# Fitting a minibinder to glucose-1-phosphate thymidylyltransferase

How can a small protein grip a surface that mixes nonpolar side chains, exposed backbone and positively charged arginines? It has to cover the greasy parts without leaving polar groups cut off from both water and a partner. That is the problem at this site on glucose-1-phosphate thymidylyltransferase from Streptomycetaceae, where strands, helices and a loop meet.

All structures and binding outcomes here are computed, and none has been checked by experiment.

The target sequence: MKALVVPASGPVLPHVLRGIADAGVVDVGVVVAGPDDGVRTEAGDGSRFGISVTYVPGHQGRAGTLDAVRSAREWLADDDFVLCAGDGFPDGGIGGQLEEFRVRRPAAQIVAARIAGPPPWEVYFFTSALHTAVEAVGPAAGNGPELSDALRWLYDRGLGVTACAGPVRECGEPGGHGSPRGAAEAGSVGG

The starting binder, 63 residues long: MLYLVLAEKGDEYFSAYIVDTEDEDEVTLEFEDGSTITVDLDEEEGIYTNEDYRVNLKGPIKI

Predicted complex (target, then binder):
């Protein structure tokens, strides 16, 4: 399992990296668009967070999630990966969602906010099937394709595109710190 | 446009697609197994419900 991070311009990158590390994902790619965005200073080699960071050169001026996946193609190889983008990270982390993905293995699993409308973050779990979709949608005339075009390509072929619920916010604190989770999220298997 | 949503039943969430929105007050959802439900607008709560499910359609995932 790899993680691909598309950093926002805000100061959220350390929070995102800690969230990824807490889920047990240690092989992290961080997309960079230029030498002075502060991303390299904040992430370093990842050792501060208990992870390994590889920097992926992105496209100047157009830092979309689809373009990030395309830029990371060689590094991603055939590994499953989580894509983290936007200005934040799910409160309570992504451990439960990763476990759902490992069991069900749809081509794409999209983390949805529970109720409050569109979140400021995007979190997707992908198998390597995504790379075929990305190649198939190719560059469109004008603005080029978006990640949603690749998701639709997967859906049209019955490869599994599903939503999963984001985590329950814990103890009312920012950043999802504190109390034990309910049994329903713990993946109750008999035994 | 294809819209992906979550349908809440008790403490569980189920992935579904919106397949019929001709009536503003009623929405048909299709689950992964091909089964469908109909949910109605609860104007007091501003969400869609039936006997078993609660569905918030204010932030569906477009694909």
């Amino acid at each position: 399992m790899k993680a691909l991070v598309v950093p926002a311009s805000g100061p959220v990158l350390p929070h995102v990296l800690r969230g990824i590390a807490d889920a047990g994902v240690v092989d992290v790619g961080v997309v960079v668009a230029g030498p002075d965005d502060g991303v390299r200073t904040e992430a370093g080699d990842g050792s501060r967070f208990g992870i390994s960071v590889t920097y992926v050169p992105g496209h100047q001026g157009r830092a979309g999630t689809l373009d990030a996946v395309r830029s990371a193609r060689e590094w991603l190889a055939d590994d499953d990966f989580v894509l983290c983008a936007g200005d934040g990270f799910p409160d309570g982390g992504i451990g439960g969602q990763l476990e759902e993905f490992r069991v069900r293995r749809p081509a794409a699993q999209i983390v949805a906010a529970r109720i409050a409308g569109p979140p400021p973050w995007e979190v997707y779990f992908f198998t390597s099937a995504l790379h075929t979709a990305v190649e198939a949608v190719g560059p469109a005339a004008g603005n080029g394709p978006e990640l949603s075009d690749a998701l639709r390509w997967l859906y049209d072929r019955g490869l599994g595109v599903t939503a999963c619920a984001g985590p329950v916010r814990e103890c009312g604190e920012p950043g999802g710190h504190g109390s034990p989770r309910g049994a329903a999220e713990a993946g109750s298997v008999g035994g | 446009m294809l819209y992906l949503v979550l349908a809440e039943k008790g403490d569980e969430y189920f992935s579904a697609y919106i397949v019929d929105t001709e009536d503003e007050d009623e929405v048909t959802l299709e689950f992964e197994d091909g089964s469908t439900i109909t949910v109605d607008l609860d104007e007091e709560e501003g969400i869609y419900t039936n006997e078993d499910y609660r569905v918030n359609l204010k932030g569906p995932i477009k694909i």

Each variant makes one or two swaps in the working design, meaning the best design so far, and is compared with it.

## The binder's strands and flanking loops

What happens when Y17F, in the binder's second strand, is combined with E32K in a loop? Predicted affinity falls. Binder Tyr17 lies against target Tyr155 and hydrogen-bonds to the backbone of target Val161, whereas Phe17, in a different binding pose, only grazes target Ala163. Binder Glu32 forms a salt bridge with target Arg104, and lysine puts a positive charge beside that arginine instead. Either change could be responsible, and neither is kept.

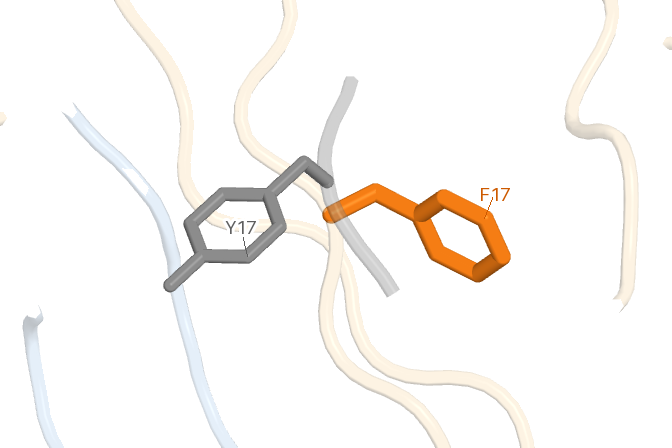
The Y17F swap, with the old binder laid onto the new pose, the old side chain gray and the new one orange; target residues, blue in other close-ups, are too distant to appear. In every panel, a dashed line is a polar contact in that particular model; only those that persist from model to model count as bonds in the text.

How do two loop leucines, M1L and N56L, fare? The calculation disfavors them. Binder position 1 just brushes target Arg152 with either side chain, and position 56 has no lasting contact before or after. Binder Lys58 even gains a contact with target Ala116, so the interface offers no clear explanation.

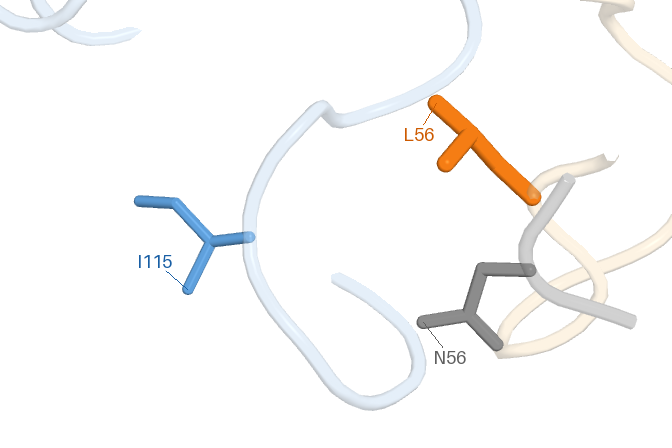
The N56L swap, shown with target Ile115.

Does it matter if L4I moves a side-chain branch in the first strand? It does: predicted affinity rises. Binder Leu4 rests on target Thr162 and Ala163, while Ile4 meets target Val161, and binder Ile63 adds a contact with target Arg152. Isoleucine branches next to the backbone, which generally suits strands and may fit this nonpolar patch more closely. L4I enters the working design.

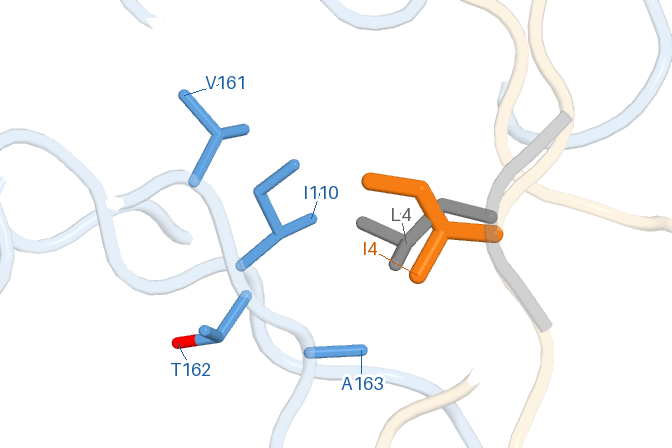
The L4I swap beside target Ile110, Val161, Thr162 and Ala163.

What does K62W do in the sixth strand? Predicted binding is sharply reduced. Like the lysine, the tryptophan hardly reaches target Ser148. Its binder neighbors change partners, with Ile61 gaining target Ala112 and Ile63 losing target Arg152. The bulky ring or the lost charge may unsettle the strand, but these small changes do not account for so large a drop.

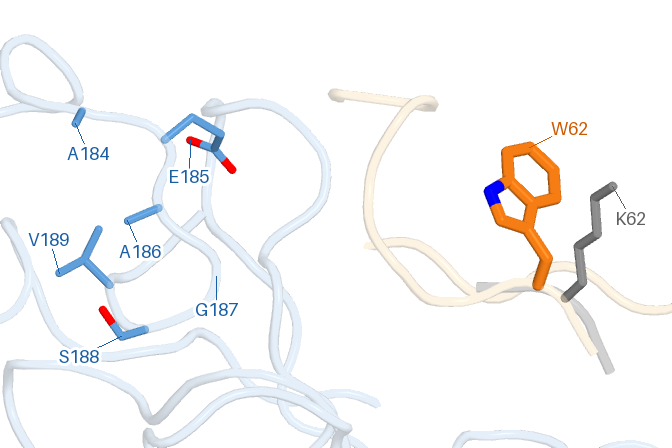
The K62W swap, with the target stretch from Ala184 to Val189.

## Along the target's strands and the adjoining helix

What follows from S15E in the binder's second strand? Predicted affinity falls steeply, and the binder can no longer be placed reliably. In the working design, Ser15 sits against target Thr162 and Ala163 and hydrogen-bonds to the latter's backbone. Glutamate is longer and charged, and its side chain cannot donate a hydrogen bond, so it probably fits neither the space nor the chemistry.

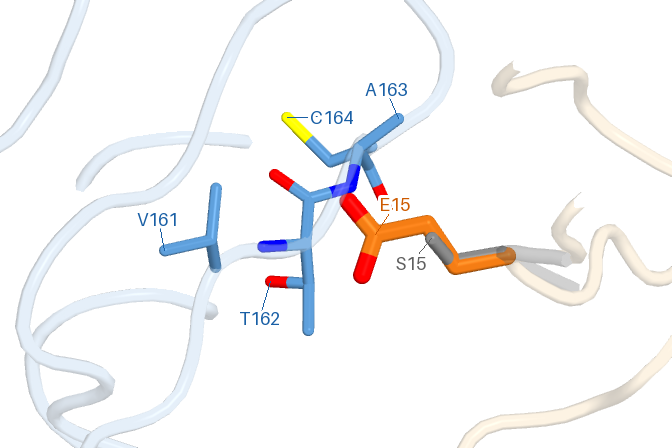
The S15E variant laid onto the earlier pose, with target Val161, Thr162, Ala163 and Cys164.

And if S15E comes with L6H in the first strand? This variant is also strongly disfavored, and its pose is uncertain. Binder Leu6 normally covers target Ala112, Ala163, Cys164 and Ala165, a nonpolar patch that seems ill suited to histidine. Since S15E causes a large drop alone, however, the cost of histidine cannot be separated out.

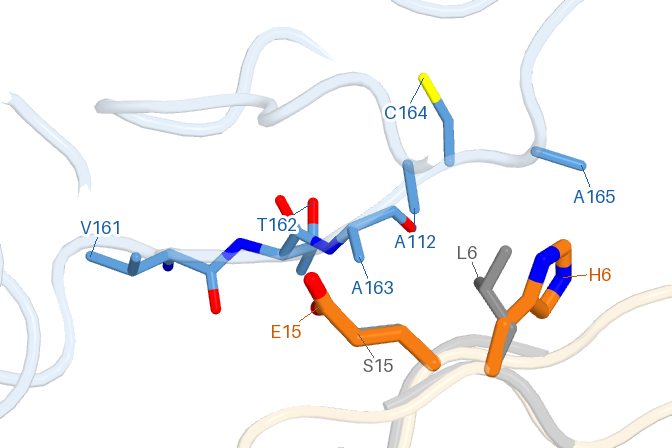
The L6H and S15E variant laid onto the earlier pose, with target Ala112 and Val161 through Ala165.

What comes of trimming the binder's terminal residue by one carbon with I63V? Predicted affinity is lower. Binder Ile63 touches Leu151, Arg152 and Tyr155 on a target helix. Valine keeps the first two but exchanges Tyr155 for target Val161, while binder Ile61 picks up target Ala112. Isoleucine's reach to the aromatic ring seems to be worth more than these replacements.

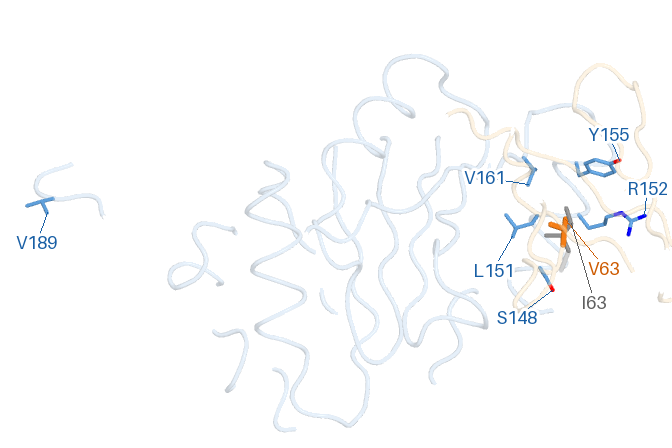
The I63V swap among target Ser148, Leu151, Arg152, Tyr155 and Val161.

How does the design respond to L6Y and Y13H, on its first and second strands? Predicted binding is greatly reduced, and no dependable pose emerges. Binder Tyr13 ordinarily hydrogen-bonds to target Arg114 and leans on both it and target Ala165. Histidine may be too short for that job, and tyrosine may crowd the patch under binder Leu6, but this pair cannot tell us which matters more.

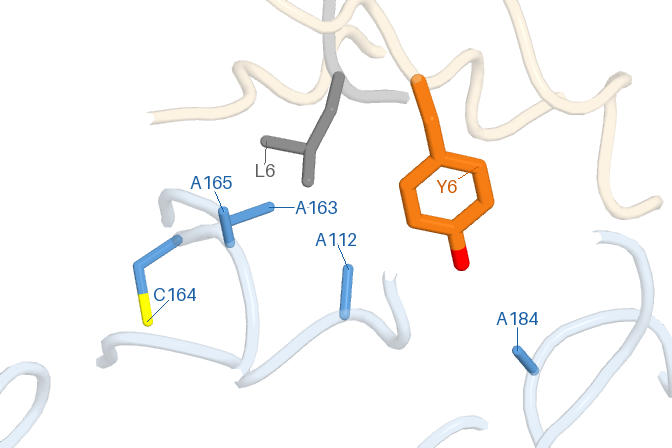
The L6Y swap, with the variant laid onto the earlier pose near target Ala112, Ala163, Cys164 and Ala165.

## The rim and the target's loop

Does removing a negative charge from the first strand with E8Q make a difference? Predicted binding is essentially unchanged. Neither glutamate nor glutamine holds a steady contact with the target, so this charge probably contributes little to the interface. The working design keeps Glu8.

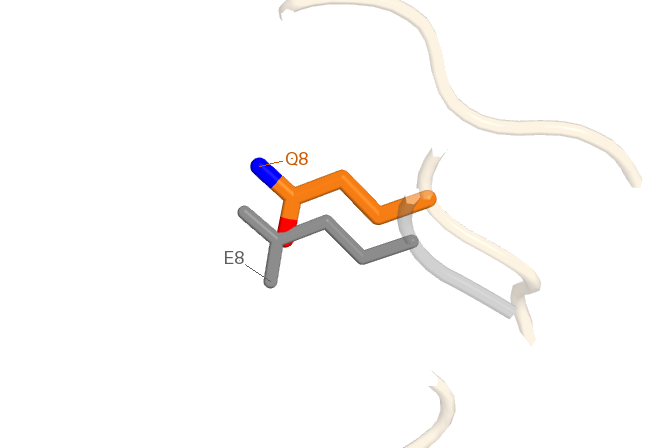
The E8Q swap, with no target residue near enough to draw.

What if G59N gives a loop glycine a polar side chain? The calculation favors it. Binder Gly59 has no regular partner, but in a shifted pose Asn59 nestles against target Gly117 and hydrogen-bonds to its backbone. Binder Ile61 also gains target Ala112, though that happens in disfavored variants too. The likelier benefit is the amide's match with backbone that a glycine leaves accessible. G59N is carried forward.

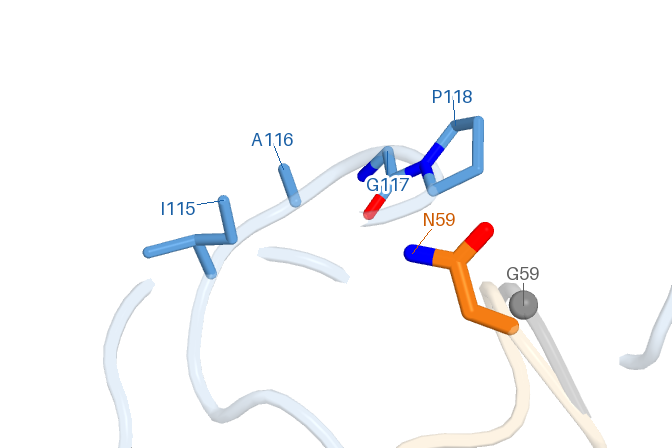
The G59N swap, with the old binder laid onto the new pose beside target Ile115, Ala116, Gly117 and Pro118.

Where does M1S at the start of the chain, together with Y17V in the second strand, lead? Predicted affinity is higher. Binder Ser1 only skims target Arg152, as methionine does. Binder Val17 keeps the contact with target Tyr155 but gives up the hydrogen bond to target Val161. The pose shifts, and binder Asn59 gains a hydrogen bond to the backbone of target Ile115.

The bond to Val161 thus appears dispensable. Valine suits a strand and preserves packing that the earlier Phe17 variant loses, which may help, although neither swap is tested alone. Both join the working design.

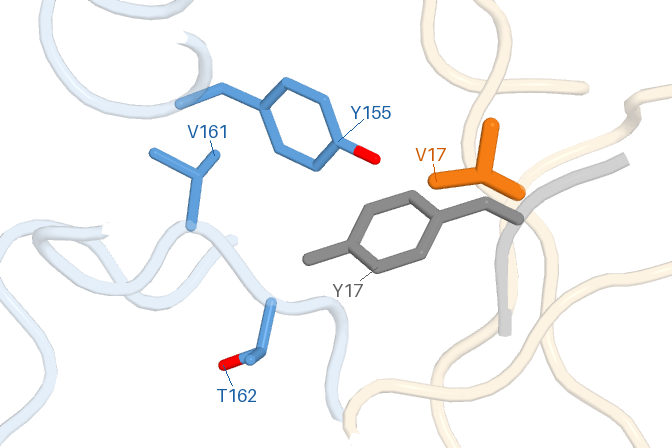
The Y17V swap near target Tyr155, Val161 and Thr162.

What is the effect of I47L in the fifth strand? Predicted affinity stays about level. Binder position 47 has no persistent target contact with either residue. The pose moves and binder Asn59 loses its bond to target Ile115, which suggests that this bond alone is not decisive. The working design retains Ile47.

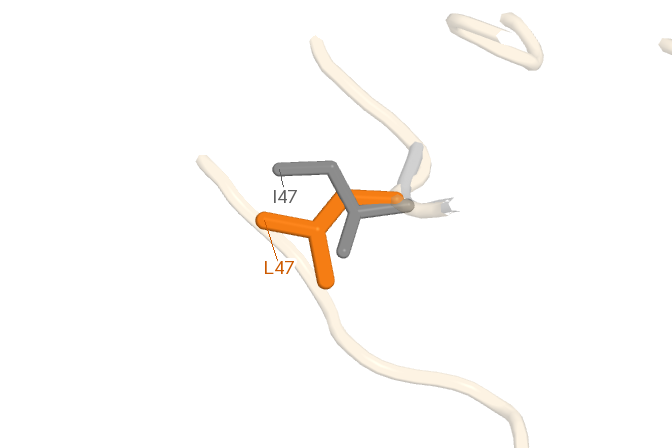
The I47L swap, with the old binder laid onto the new pose and no target residue within drawing range.

## The alanine patch and the binder's loops

How does L6M in the first strand fare alongside the loop swap E32K? Predicted affinity falls a long way. In a shifted pose, binder Met6 keeps target Ala112 and Ala163 but loses Cys164 and Ala165. Binder Lys32 scarcely meets target Arg104, so the salt bridge is gone, as is the bond from binder Asn59 to target Ile115. Thinner packing and charge reversal may both contribute.

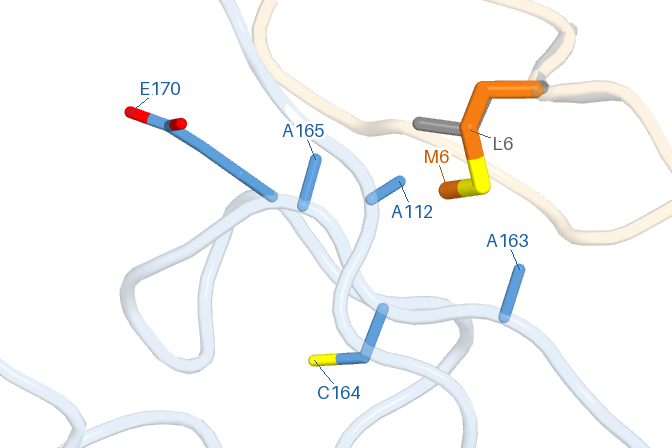
The L6M swap, with the old binder laid onto the new pose near target Ala112, Ala163, Cys164, Ala165 and Glu170.

What about T21S, which removes a methyl group from a binder loop? The calculation shows no real preference. Neither residue engages the target steadily, and serine preserves the hydroxyl, so the interface probably notices little. Thr21 stays in the binder.

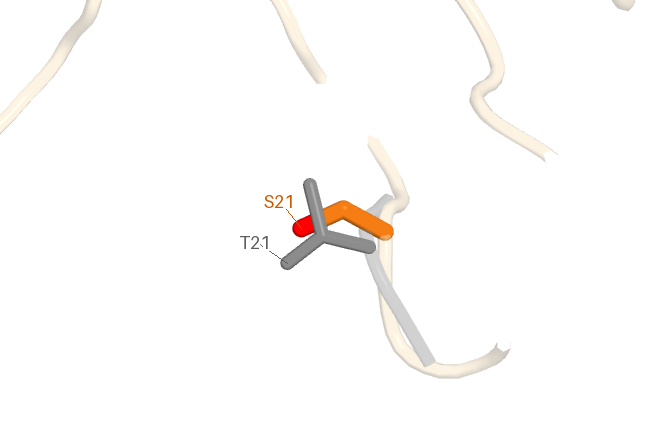
The T21S swap, with no target residue close enough to show.

What happens when L6F puts an aromatic ring in the first strand? Predicted binding is much reduced. Binder Phe6 touches the same target residues as leucine, but the pose shifts. Binder Ile4, Tyr13 and Ser15 lose their packing on target Val161, Ala165 and Thr162, respectively. Binder Phe14 gains target Glu173 and Pro174, while binder Glu12 comes near the like-charged target Glu170. The larger, stiffer ring appears to keep its own contacts at its neighbors' expense, and Leu6 remains in the binder.

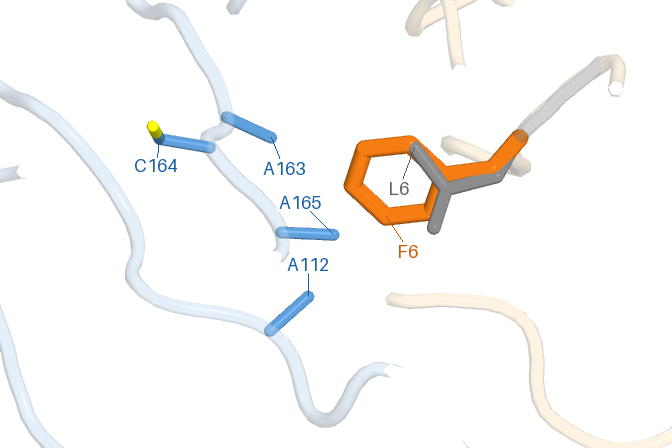
The L6F swap, with the old binder laid onto the new pose against target Ala112, Ala163, Cys164 and Ala165.

## The whole interface

The best design carries M1S, L4I, Y17V and G59N. Its predicted affinity is far higher than that of the starting binder, and its interface is modelled with confidence.

Its sequence: SLYIVLAEKGDEYFSAVIVDTEDEDEVTLEFEDGSTITVDLDEEEGIYTNEDYRVNLKNPIKI

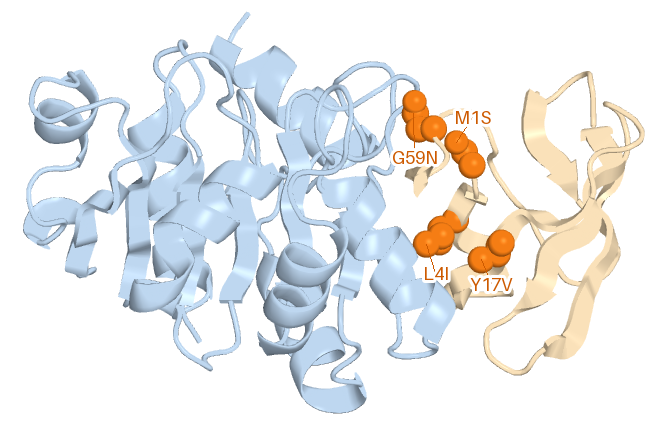
The whole final complex, with the target pale blue, the binder pale orange and the side chains that differ from the start as orange spheres.

What, then, does this target want? The predictions favor aliphatic side chains of well-matched size: binder Leu6 on the alanine patch, Ile4 on target Val161, Ile61 on target Ile110, and Ile63 against the target helix, where binder Leu2 and Val17 also meet target Tyr155. Leu2 and Ile61 are never varied, so their best side chains remain an open question.

Around that packing, the predictions favor compact polar residues that bond to target backbone, with binder Ser15 at the strand and Asn59 at the loop. The favored designs also keep binder Tyr13 at target Arg114 and binder Glu32 at target Arg104, though these are tested only in paired swaps. The calculations argue against glutamate at binder position 15, a bulky ring at 6 or 62, a shorter side chain at 63 and, less certainly, a positive charge at 32.